How does a protein take hold of a surface that mixes greasy side chains, exposed backbone and acidic groups? That is the problem at this site on the glycine cleavage system H protein of Nitrosomonas europaea. A binder has to cover the hydrocarbon while finding partners for any polar groups it takes out of water.

The target sequence is: MSVPAELKYTESHEWVRLEADGSVTVGITQHAQELLGDMVFVQLPDVGRALAQREDCAVVESVKAASDIYAPLGGEVIAVNSEVETSPEKINEDCYAAWLFKLKPANAGEVDGLLDAGGYQKLLDSEAH

Our starting nanobody is: QWQLVESGGGLVQAGGSLRLSCTASGFTIGIRMSGWYRQTAGNEREWVAFINIKGRTRYADSVKGRFTISRDNAKNTVYLQMNSLKPEDTAVYYCATLLAERGWGEFYWGQGTPVTVSS

Structure prediction before any mutation:
Amino acid sequence: MSVPAELKYTESHEWVRLEADGSVTVGITQHAQELLGDMVFVQLPDVGRALAQREDCAVVESVKAASDIYAPLGGEVIAVNSEVETSPEKINEDCYAAWLFKLKPANAGEVDGLLDAGGYQKLLDSEAH
Amino acid sequence: QWQLVESGGGLVQAGGSLRLSCTASGFTIGIRMSGWYRQTAGNEREWVAFINIKGRTRYADSVKGRFTISRDNAKNTVYLQMNSLKPEDTAVYYCATLLAERGWGEFYWGQGTPVTVSS
């Protein structure tokens, strides 16, 4: 339930949806938003910025903590979700609808290195115990 | 060595104003979110106001329109201007800043400055 089967995941708690046109949509997982608590600010990358895989590219700040958001793939930022920047609480309401940014991957093969839902669930189980 | 030092608290009559200051030493304030919390006896700290690196602000509903948070990067200081004070605003006010480097960051706290609003 908190780990949608159709998405890919990172060890740093980003989710990735591969879109039909080859772009990817990125957000933070249910686990990540629960750890952070109530969101206060989101800082998104500039559209057009080129990112390396695992490069810090966004920041989320909550009433108790901050976390960097890391690029799950190398590529160009092609869109950002300004509604989340304006209303960060949307992440707490539904983190899988509240996407943060979209990338055009430089190397689509990097998707194969991401965790599937089962792999991410195993990561969560090991961190909880 | 890192410090956050609050000042400007005290006793004020209802309807009055106070300006709290929070000066950082040993690190640069404003790299991440900074803010103010307050705590009354027997209760958890509650957030009051936040300001981020870009100067955007957020306020708790109970203080919205009466309190203003601001930052002076040259003085490494965050302020809380408190207007139209009510007895319910009586609390110890804590400055807090996220010392987020890479990855995860949590608040670093000041010592607190007491504010008493008399009726």

All the structures and binding outcomes here are computational estimates, and none has been measured. Residues are numbered sequentially along each chain, without an antibody numbering scheme.

At the start, the binder's Met33 in CDR1 and Phe50 in CDR2 lie against target Val40 and Phe41, on a strand. Framework residues Tyr37 and Trp47 meet target Val63, in a loop. CDR3 pairs its backbone with target Ala66 and Asp68 and rests Trp104 on the target's helical Leu35 and Leu36. Each round makes a variant of the best design so far and is judged against it.

We begin with Arg58Lys, in CDR2. The arginine hydrogen-bonds to the backbone of target Val40 and Thr86 and lies against Val40, Phe41 and Pro88. Were the binder to take on this replacement, predicted binding would stay about the same. Lysine keeps the Val40 contact and forms a salt bridge with target Glu89, which may offset what it gives up. Arginine stays.

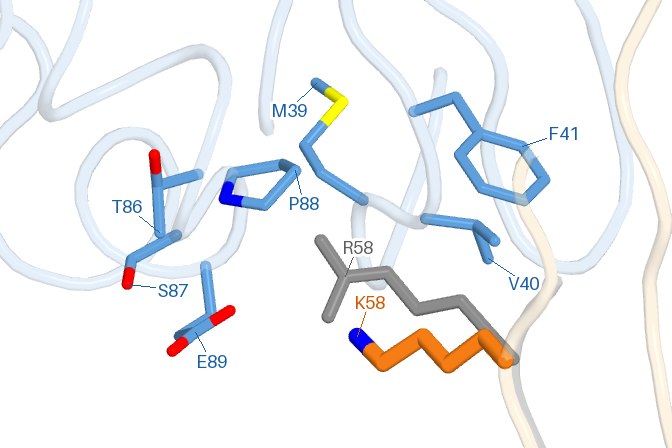
Arg58Lys, with the old side chain gray, the new one orange, and target residues including Val40, Phe41 and Glu89 blue. Each close-up shows one of several predicted models, with close polar atoms joined by dashes; the text counts only contacts that most of the models share.

Next, Arg58Leu exchanges that same arginine for a branched hydrocarbon. Built into the best design so far, it greatly loosens predicted binding. No reliable pose emerges, so we can only infer that leucine lacks the reach or polar tip this spot needs.

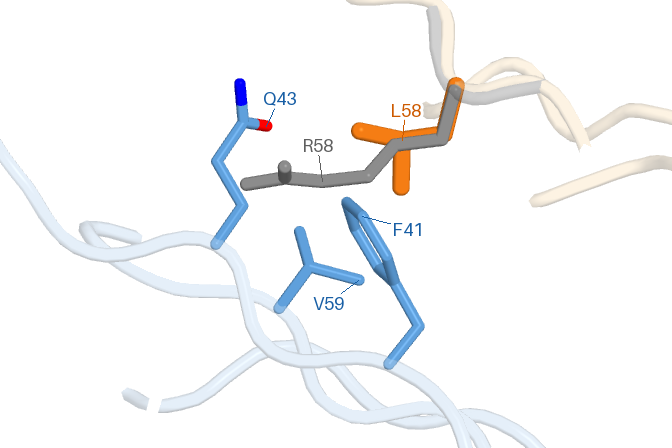
Arg58Leu, with the old binder laid onto the new pose, near target Phe41, Gln43 and Val59.

Arg58Met offers a flexible, unbranched chain there instead. It probably impairs binding severely. The binder's placement is again uncertain. Since lysine is tolerated and both neutral chains are not, a positive, hydrogen-bonding tip seems to matter.

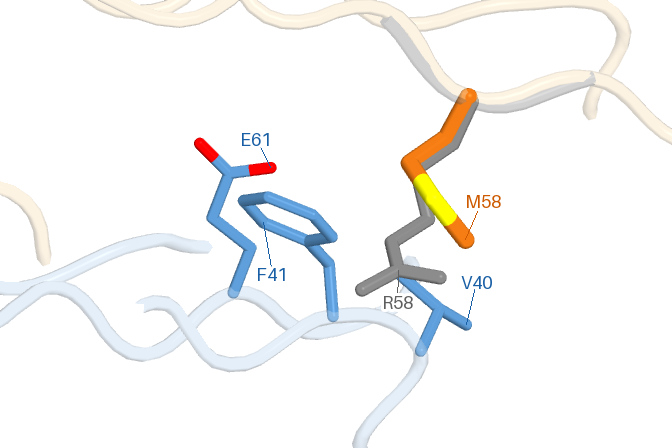
Arg58Met, with the old binder laid onto the new pose, near target Val40, Phe41 and Glu61.

Now take Arg102Trp in CDR3, where the arginine only grazes target Asp56, Asp68 and Tyr70. Were we to adopt it, the expected result would be a large loss of binding. There is no dependable complex to inspect. Perhaps this acidic neighborhood favors a positive charge, or perhaps the indole has no room.

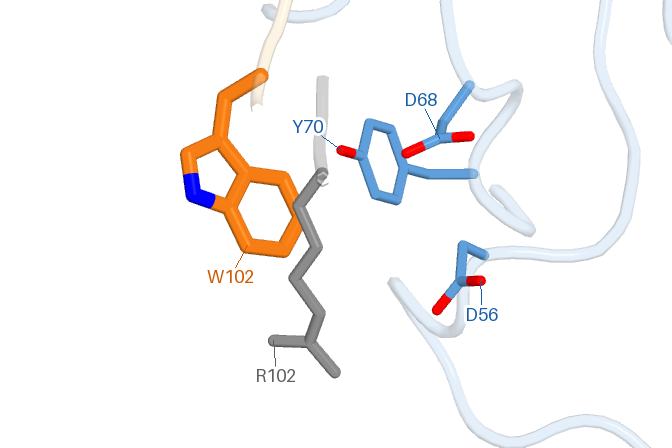
Arg102Trp beside target Asp56, Asp68 and Tyr70.

Met33Ser shortens a CDR1 residue that touches target Val40, Phe41 and Glu61 and bonds to Glu61 through its backbone. Engineered in, it sharply weakens modelled binding. The pose becomes unreliable, plausibly because a small hydroxyl side chain cannot cover the hydrophobic patch.

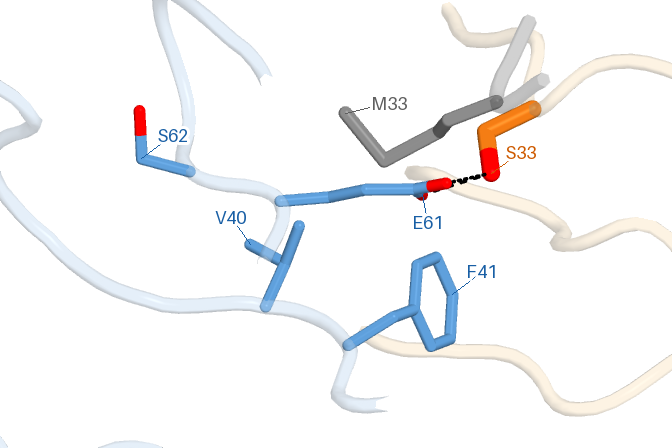
Met33Ser beside target Val40, Phe41 and Glu61.

The next round pairs Ile29Phe in CDR1 with Ala100Lys in CDR3. Neither original residue holds a steady target contact. Together, the replacements probably make little difference to binding. The new side chains also stay unengaged, which may explain why, although binder Gly103 loses its backbone pairing with target Asp68. We still have our starting design.

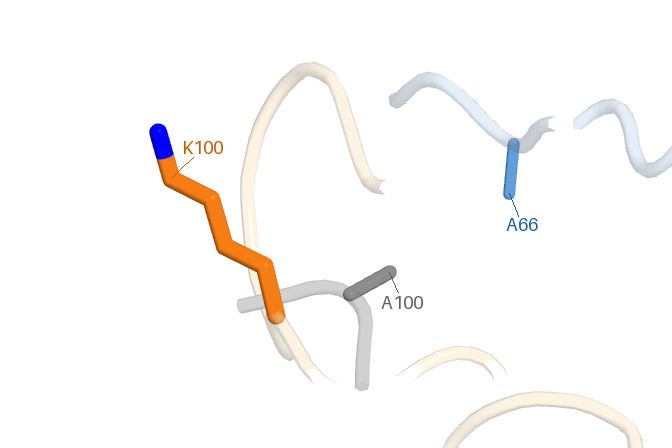
Ala100Lys near target Ala66.

In CDR2, we try Asn52Asp with Ile53Arg. The asparagine rests on target Phe41, and the isoleucine brushes target Gln43. Were the binder to take on both, predicted binding would improve, and we carry both forward. The new residues keep those contacts, and binder Arg56 gains a hydrogen bond to the backbone of target Val42. Yet Asp52 sits near the like charge of target Glu61. The loop may settle more favorably, but we cannot credit either replacement alone.

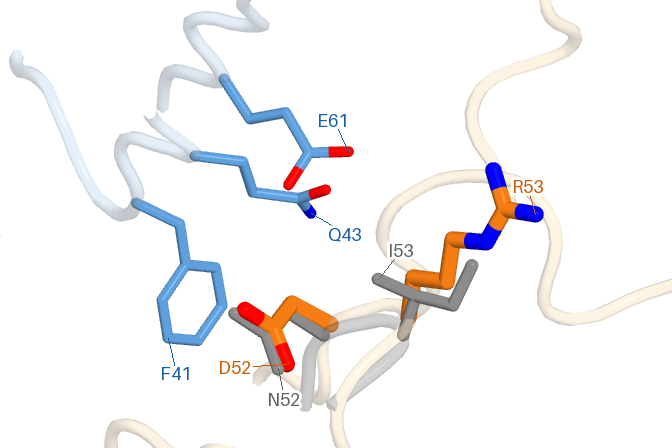
Asn52Asp and Ile53Arg beside target Phe41, Gln43 and Glu61.

Arg32Met with Asp52Ile removes two charges. In CDR1, Arg32 leans on target Val59 and forms a salt bridge with target Asp68, while the binder's Asp52 touches Phe41. Put into the best design so far, the pair greatly loosens computed binding. No convincing pose remains, and either replacement could be responsible.

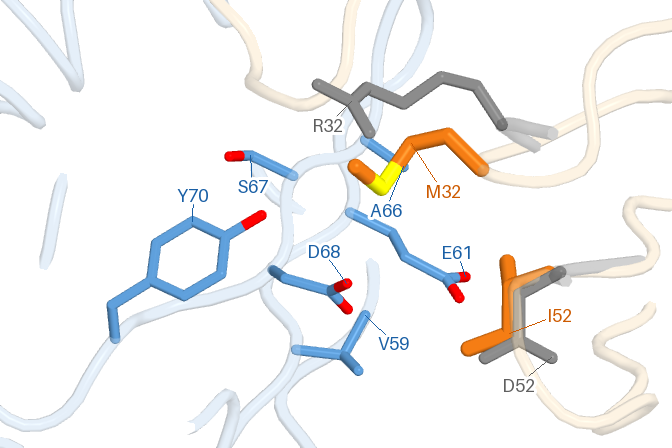
Arg32Met and Asp52Ile, with the old binder laid onto the new pose, near target Val59, Glu61 and Asp68.

Then comes Arg56Ile with Phe107Leu. Arg56 contacts target Phe41 and the Val42 backbone, and Phe107, in CDR3, lies against target Lys64. This combination probably damages binding badly. The model cannot place the binder with confidence. Losing a hydrogen-bond donor, an aromatic face, or both could account for that.

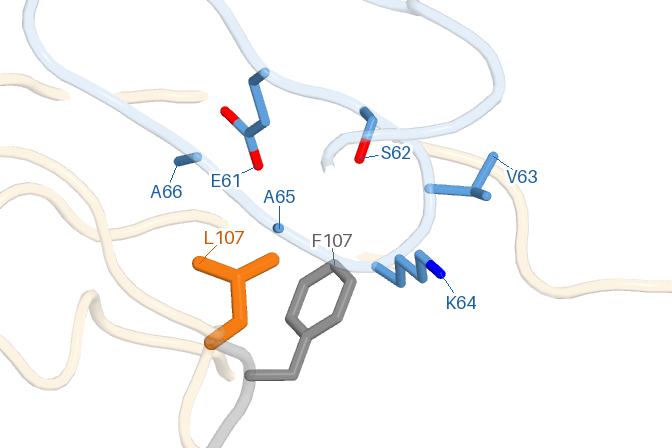
Phe107Leu near target Val63, Lys64 and Ala65.

Arg32Thr with Asp52Ile returns to the residues that meet target Val59, Asp68 and Phe41. Were these adopted, we would expect much weaker binding. The binder takes a different pose, with Ile52 against target Val59 and Thr32 lacking a steady partner. At least one of the replaced residues apparently helps set the orientation.

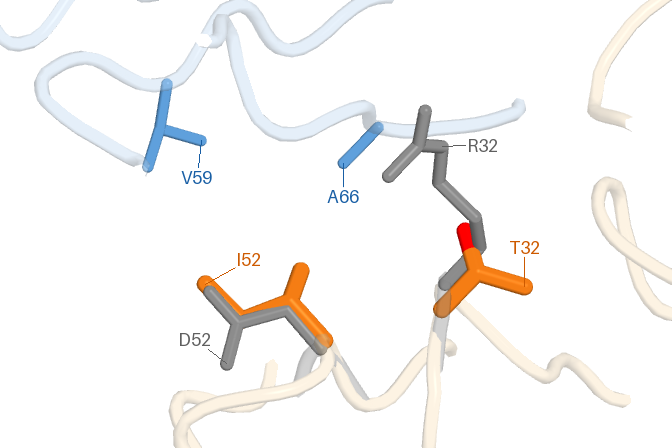
Arg32Thr and Asp52Ile, with the old binder laid onto the new pose, near target Val59 and Ala66.

Phe107Trp enlarges the ring that rests on target Lys64. Engineered in, it loosens predicted binding. Tryptophan touches target Val63 and Lys64 and hydrogen-bonds to the Val63 backbone. However, binder Leu98 loses target Glu61 and Ala66, and binder Arg32 loses Val59. The larger ring may gain local contacts at the expense of the wider fit.

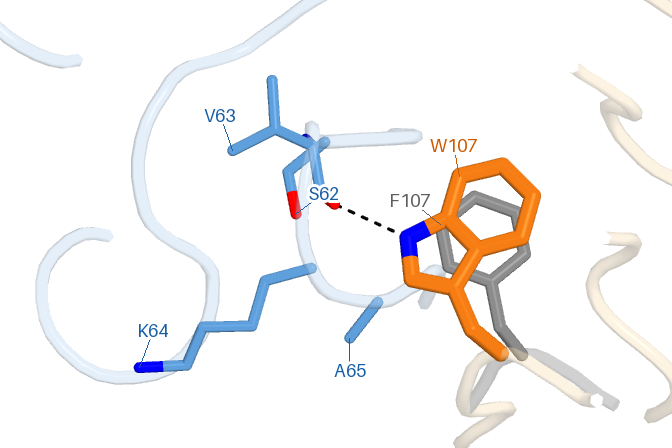
Phe107Trp beside target Val63 and Lys64.

We revisit Arg58Lys, now with Asp52 and Arg53 in the binder. Here Arg58 touches target Val40 and Phe41 and bonds to the Val40 backbone. The replacement probably improves binding, and we keep it. Lysine touches both residues, without that hydrogen bond in this model, so the contacts do not explain the gain. Its earlier neutral result suggests that its value depends on the rest of the loop.

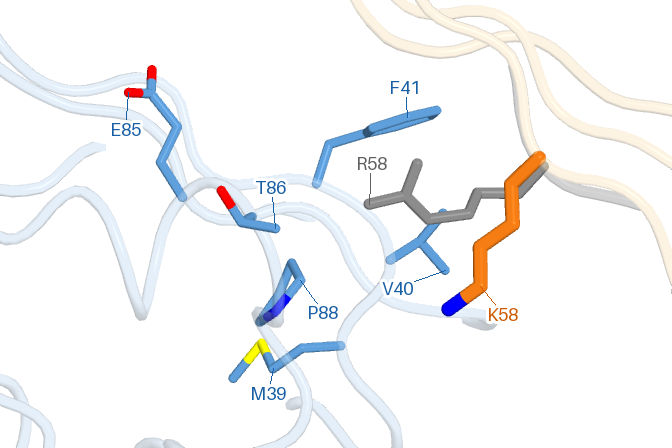
Arg58Lys near target Val40, Phe41 and Pro88.

Ala100Met lengthens a CDR3 residue that has no steady partner. Were the binder to take it on, the predicted result would be stronger binding, so it too goes forward. Methionine reaches target Ala66 and Ser67, although binder Gly103 gives up hydrogen bonds to the Asp68 and Tyr70 side chains. The new packing seems to outweigh that cost. Lysine, tried here in an earlier pair, made no such contact.

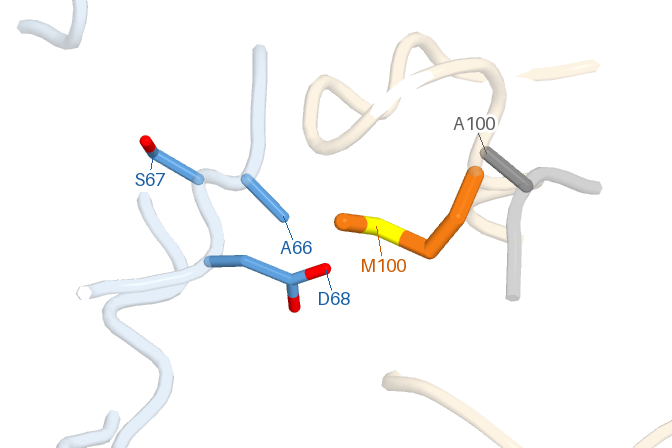
Ala100Met beside target Ala66, Ser67 and Asp68.

Phe107Asn puts a small amide in place of a ring that now touches target Val63 and Lys64. Built in, it roughly preserves modelled binding. Asparagine hydrogen-bonds to the Val63 backbone, perhaps compensating for the missing ring and for binder Leu98 losing target Ala66. We retain phenylalanine.

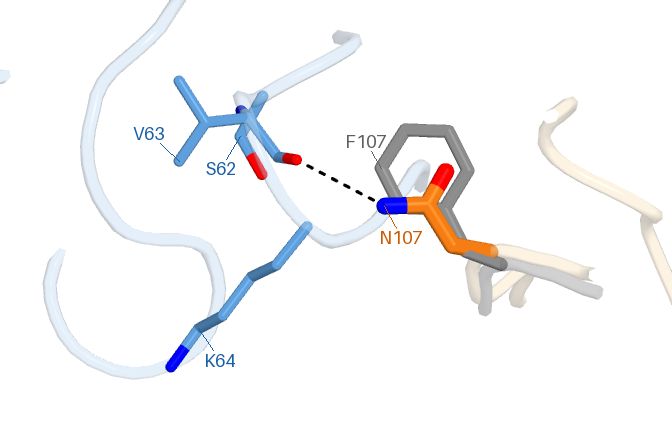
Phe107Asn beside target Ser62, Val63 and Lys64.

Asp52Ala trims the residue that sits against target Phe41, close to the negative Glu61. It probably impairs binding greatly. Alanine still touches Phe41, but binder Arg32 loses both target Val59 and the Asp68 salt bridge, and binder Arg56 moves its hydrogen bond from the backbone of target Val42 to that of Glu85. The polar side chain may have been organizing the surrounding loops.

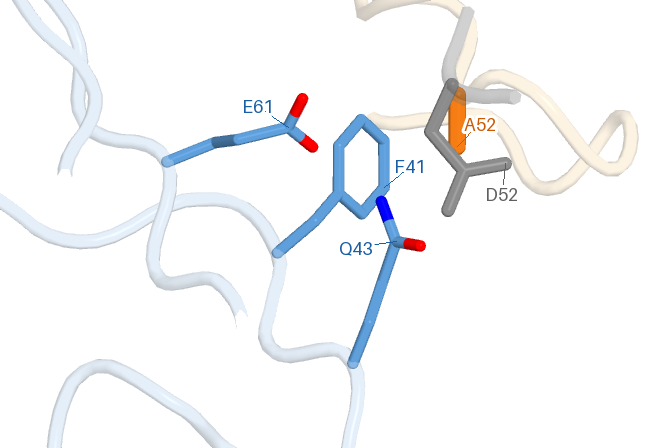
Asp52Ala beside target Phe41, Gln43 and Glu61.

Thr57Tyr changes a CDR2 residue that just skims target Phe41. Were we to make it, predicted binding would be essentially unchanged. Tyrosine also only skims Phe41, so its ring seems to add little. The salt bridge from binder Arg32 to target Asp68 disappears without evident cost. Threonine stays.

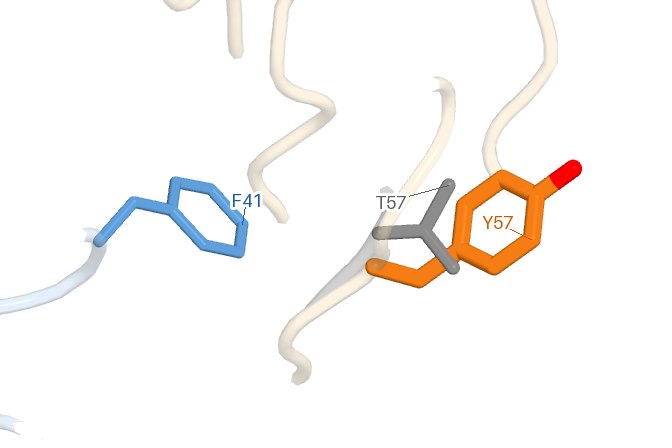
Thr57Tyr near target Phe41.

Met33Tyr with Met100Leu replaces two methionines, the first against target Val40, Phe41 and Glu61, the second against target Ala66 and Ser67. Engineered together, they greatly weaken computed binding. No trustworthy pose results. A rigid ring or a branched chain may fit poorly where methionine can bend, but this round cannot separate the two.

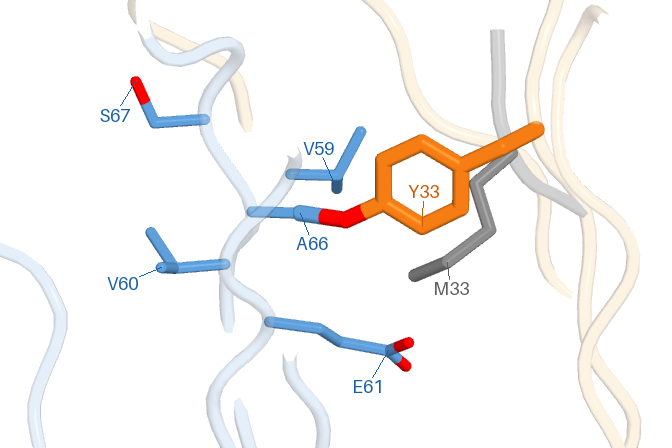
Met33Tyr, with the old binder laid onto the new pose, near target Val59, Glu61 and Ala66.

Gly105Lys adds a side chain where CDR3 pairs its backbone with target Ala66. It probably causes a large loss of binding. The pairing survives, and binder Lys54 and Arg102 even gain salt bridges to target Glu85 and Asp56, respectively. But packing is lost between binder Arg32 and Val59, binder Met100 and Ala66, and binder Trp104 and Ser67. Glycine likely permits a close fit that extra charge pairs cannot replace.

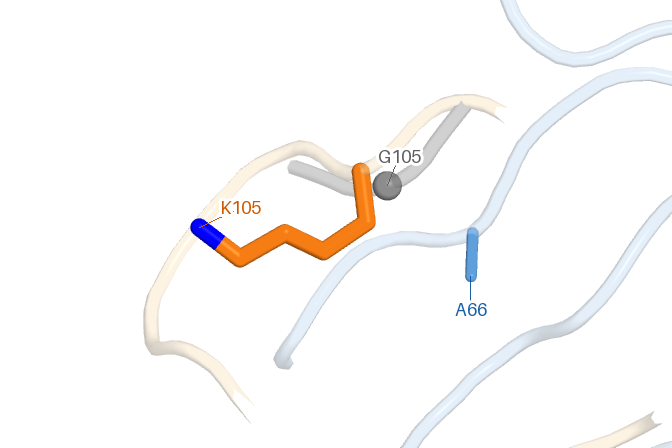
Gly105Lys beside target Ala66.

Asp52Asn restores the amide in place of the acid beside target Phe41 and Glu61. Were the binder to take it on, we would expect about the same binding, so aspartate stays. Asparagine keeps the Phe41 contact, while binder Arg56 loses its bond to target Val42. Neither that bond nor the negative charge seems essential. This hints that Ile53Arg contributed to the earlier paired gain, though it was never tried alone.

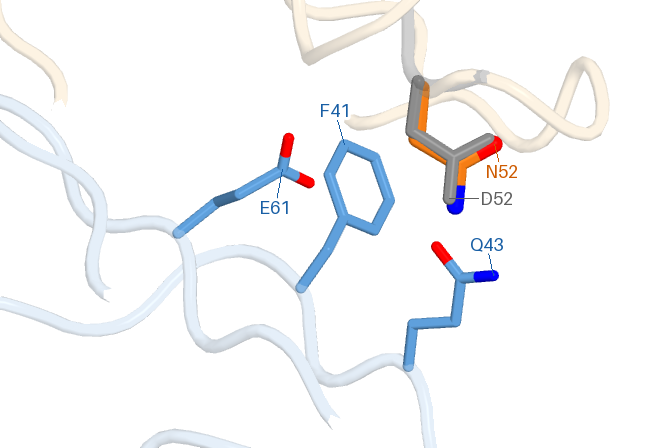
Asp52Asn beside target Phe41, Gln43 and Glu61.

The best design overall carries Asn52Asp, Ile53Arg, Arg58Lys and Ala100Met. Its interface is confidently modelled, and its predicted binding is far better than that of the start.

Its sequence is: QWQLVESGGGLVQAGGSLRLSCTASGFTIGIRMSGWYRQTAGNEREWVAFIDRKGRTKYADSVKGRFTISRDNAKNTVYLQMNSLKPEDTAVYYCATLLMERGWGEFYWGQGTPVTVSS

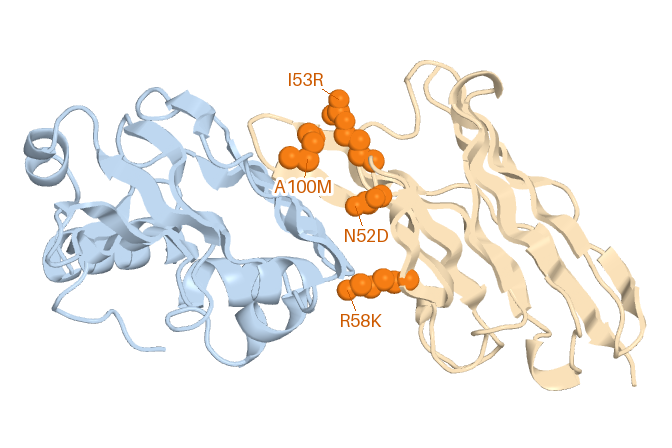
The whole final complex, with the target pale blue, the binder pale orange, and side chains that differ from the start as orange spheres.

So what does this target want? Around its Val40 and Phe41, the predictions favor a hydrophobic cover from binder Met33 and Phe50, bordered by polar residues. That means aspartate or asparagine at binder position 52, accompanied in the best design by Arg53 and Arg56, and a long, positive side chain at 58, preferably lysine in that setting.

Along the target strand from Ala66 to Asp68, they favor backbone pairing through binder Gly103 and Gly105, with methionine at 100 adding packing. Binder Arg32 lies against target Val59, though its salt bridge appears dispensable. Binder position 107 accepts phenylalanine or asparagine at the target's Val63 loop. The binder's Tyr37, Trp47, Phe50, Leu98 and Trp104 also form the interface, but were never varied.

The predictions argue against neutral hydrophobic chains at binder position 58, serine at 33, alanine at 52, lysine at 105, and tryptophan at 102 or 107. Above all, they favor judging each new contact by what happens to the fit of the rest of the interface.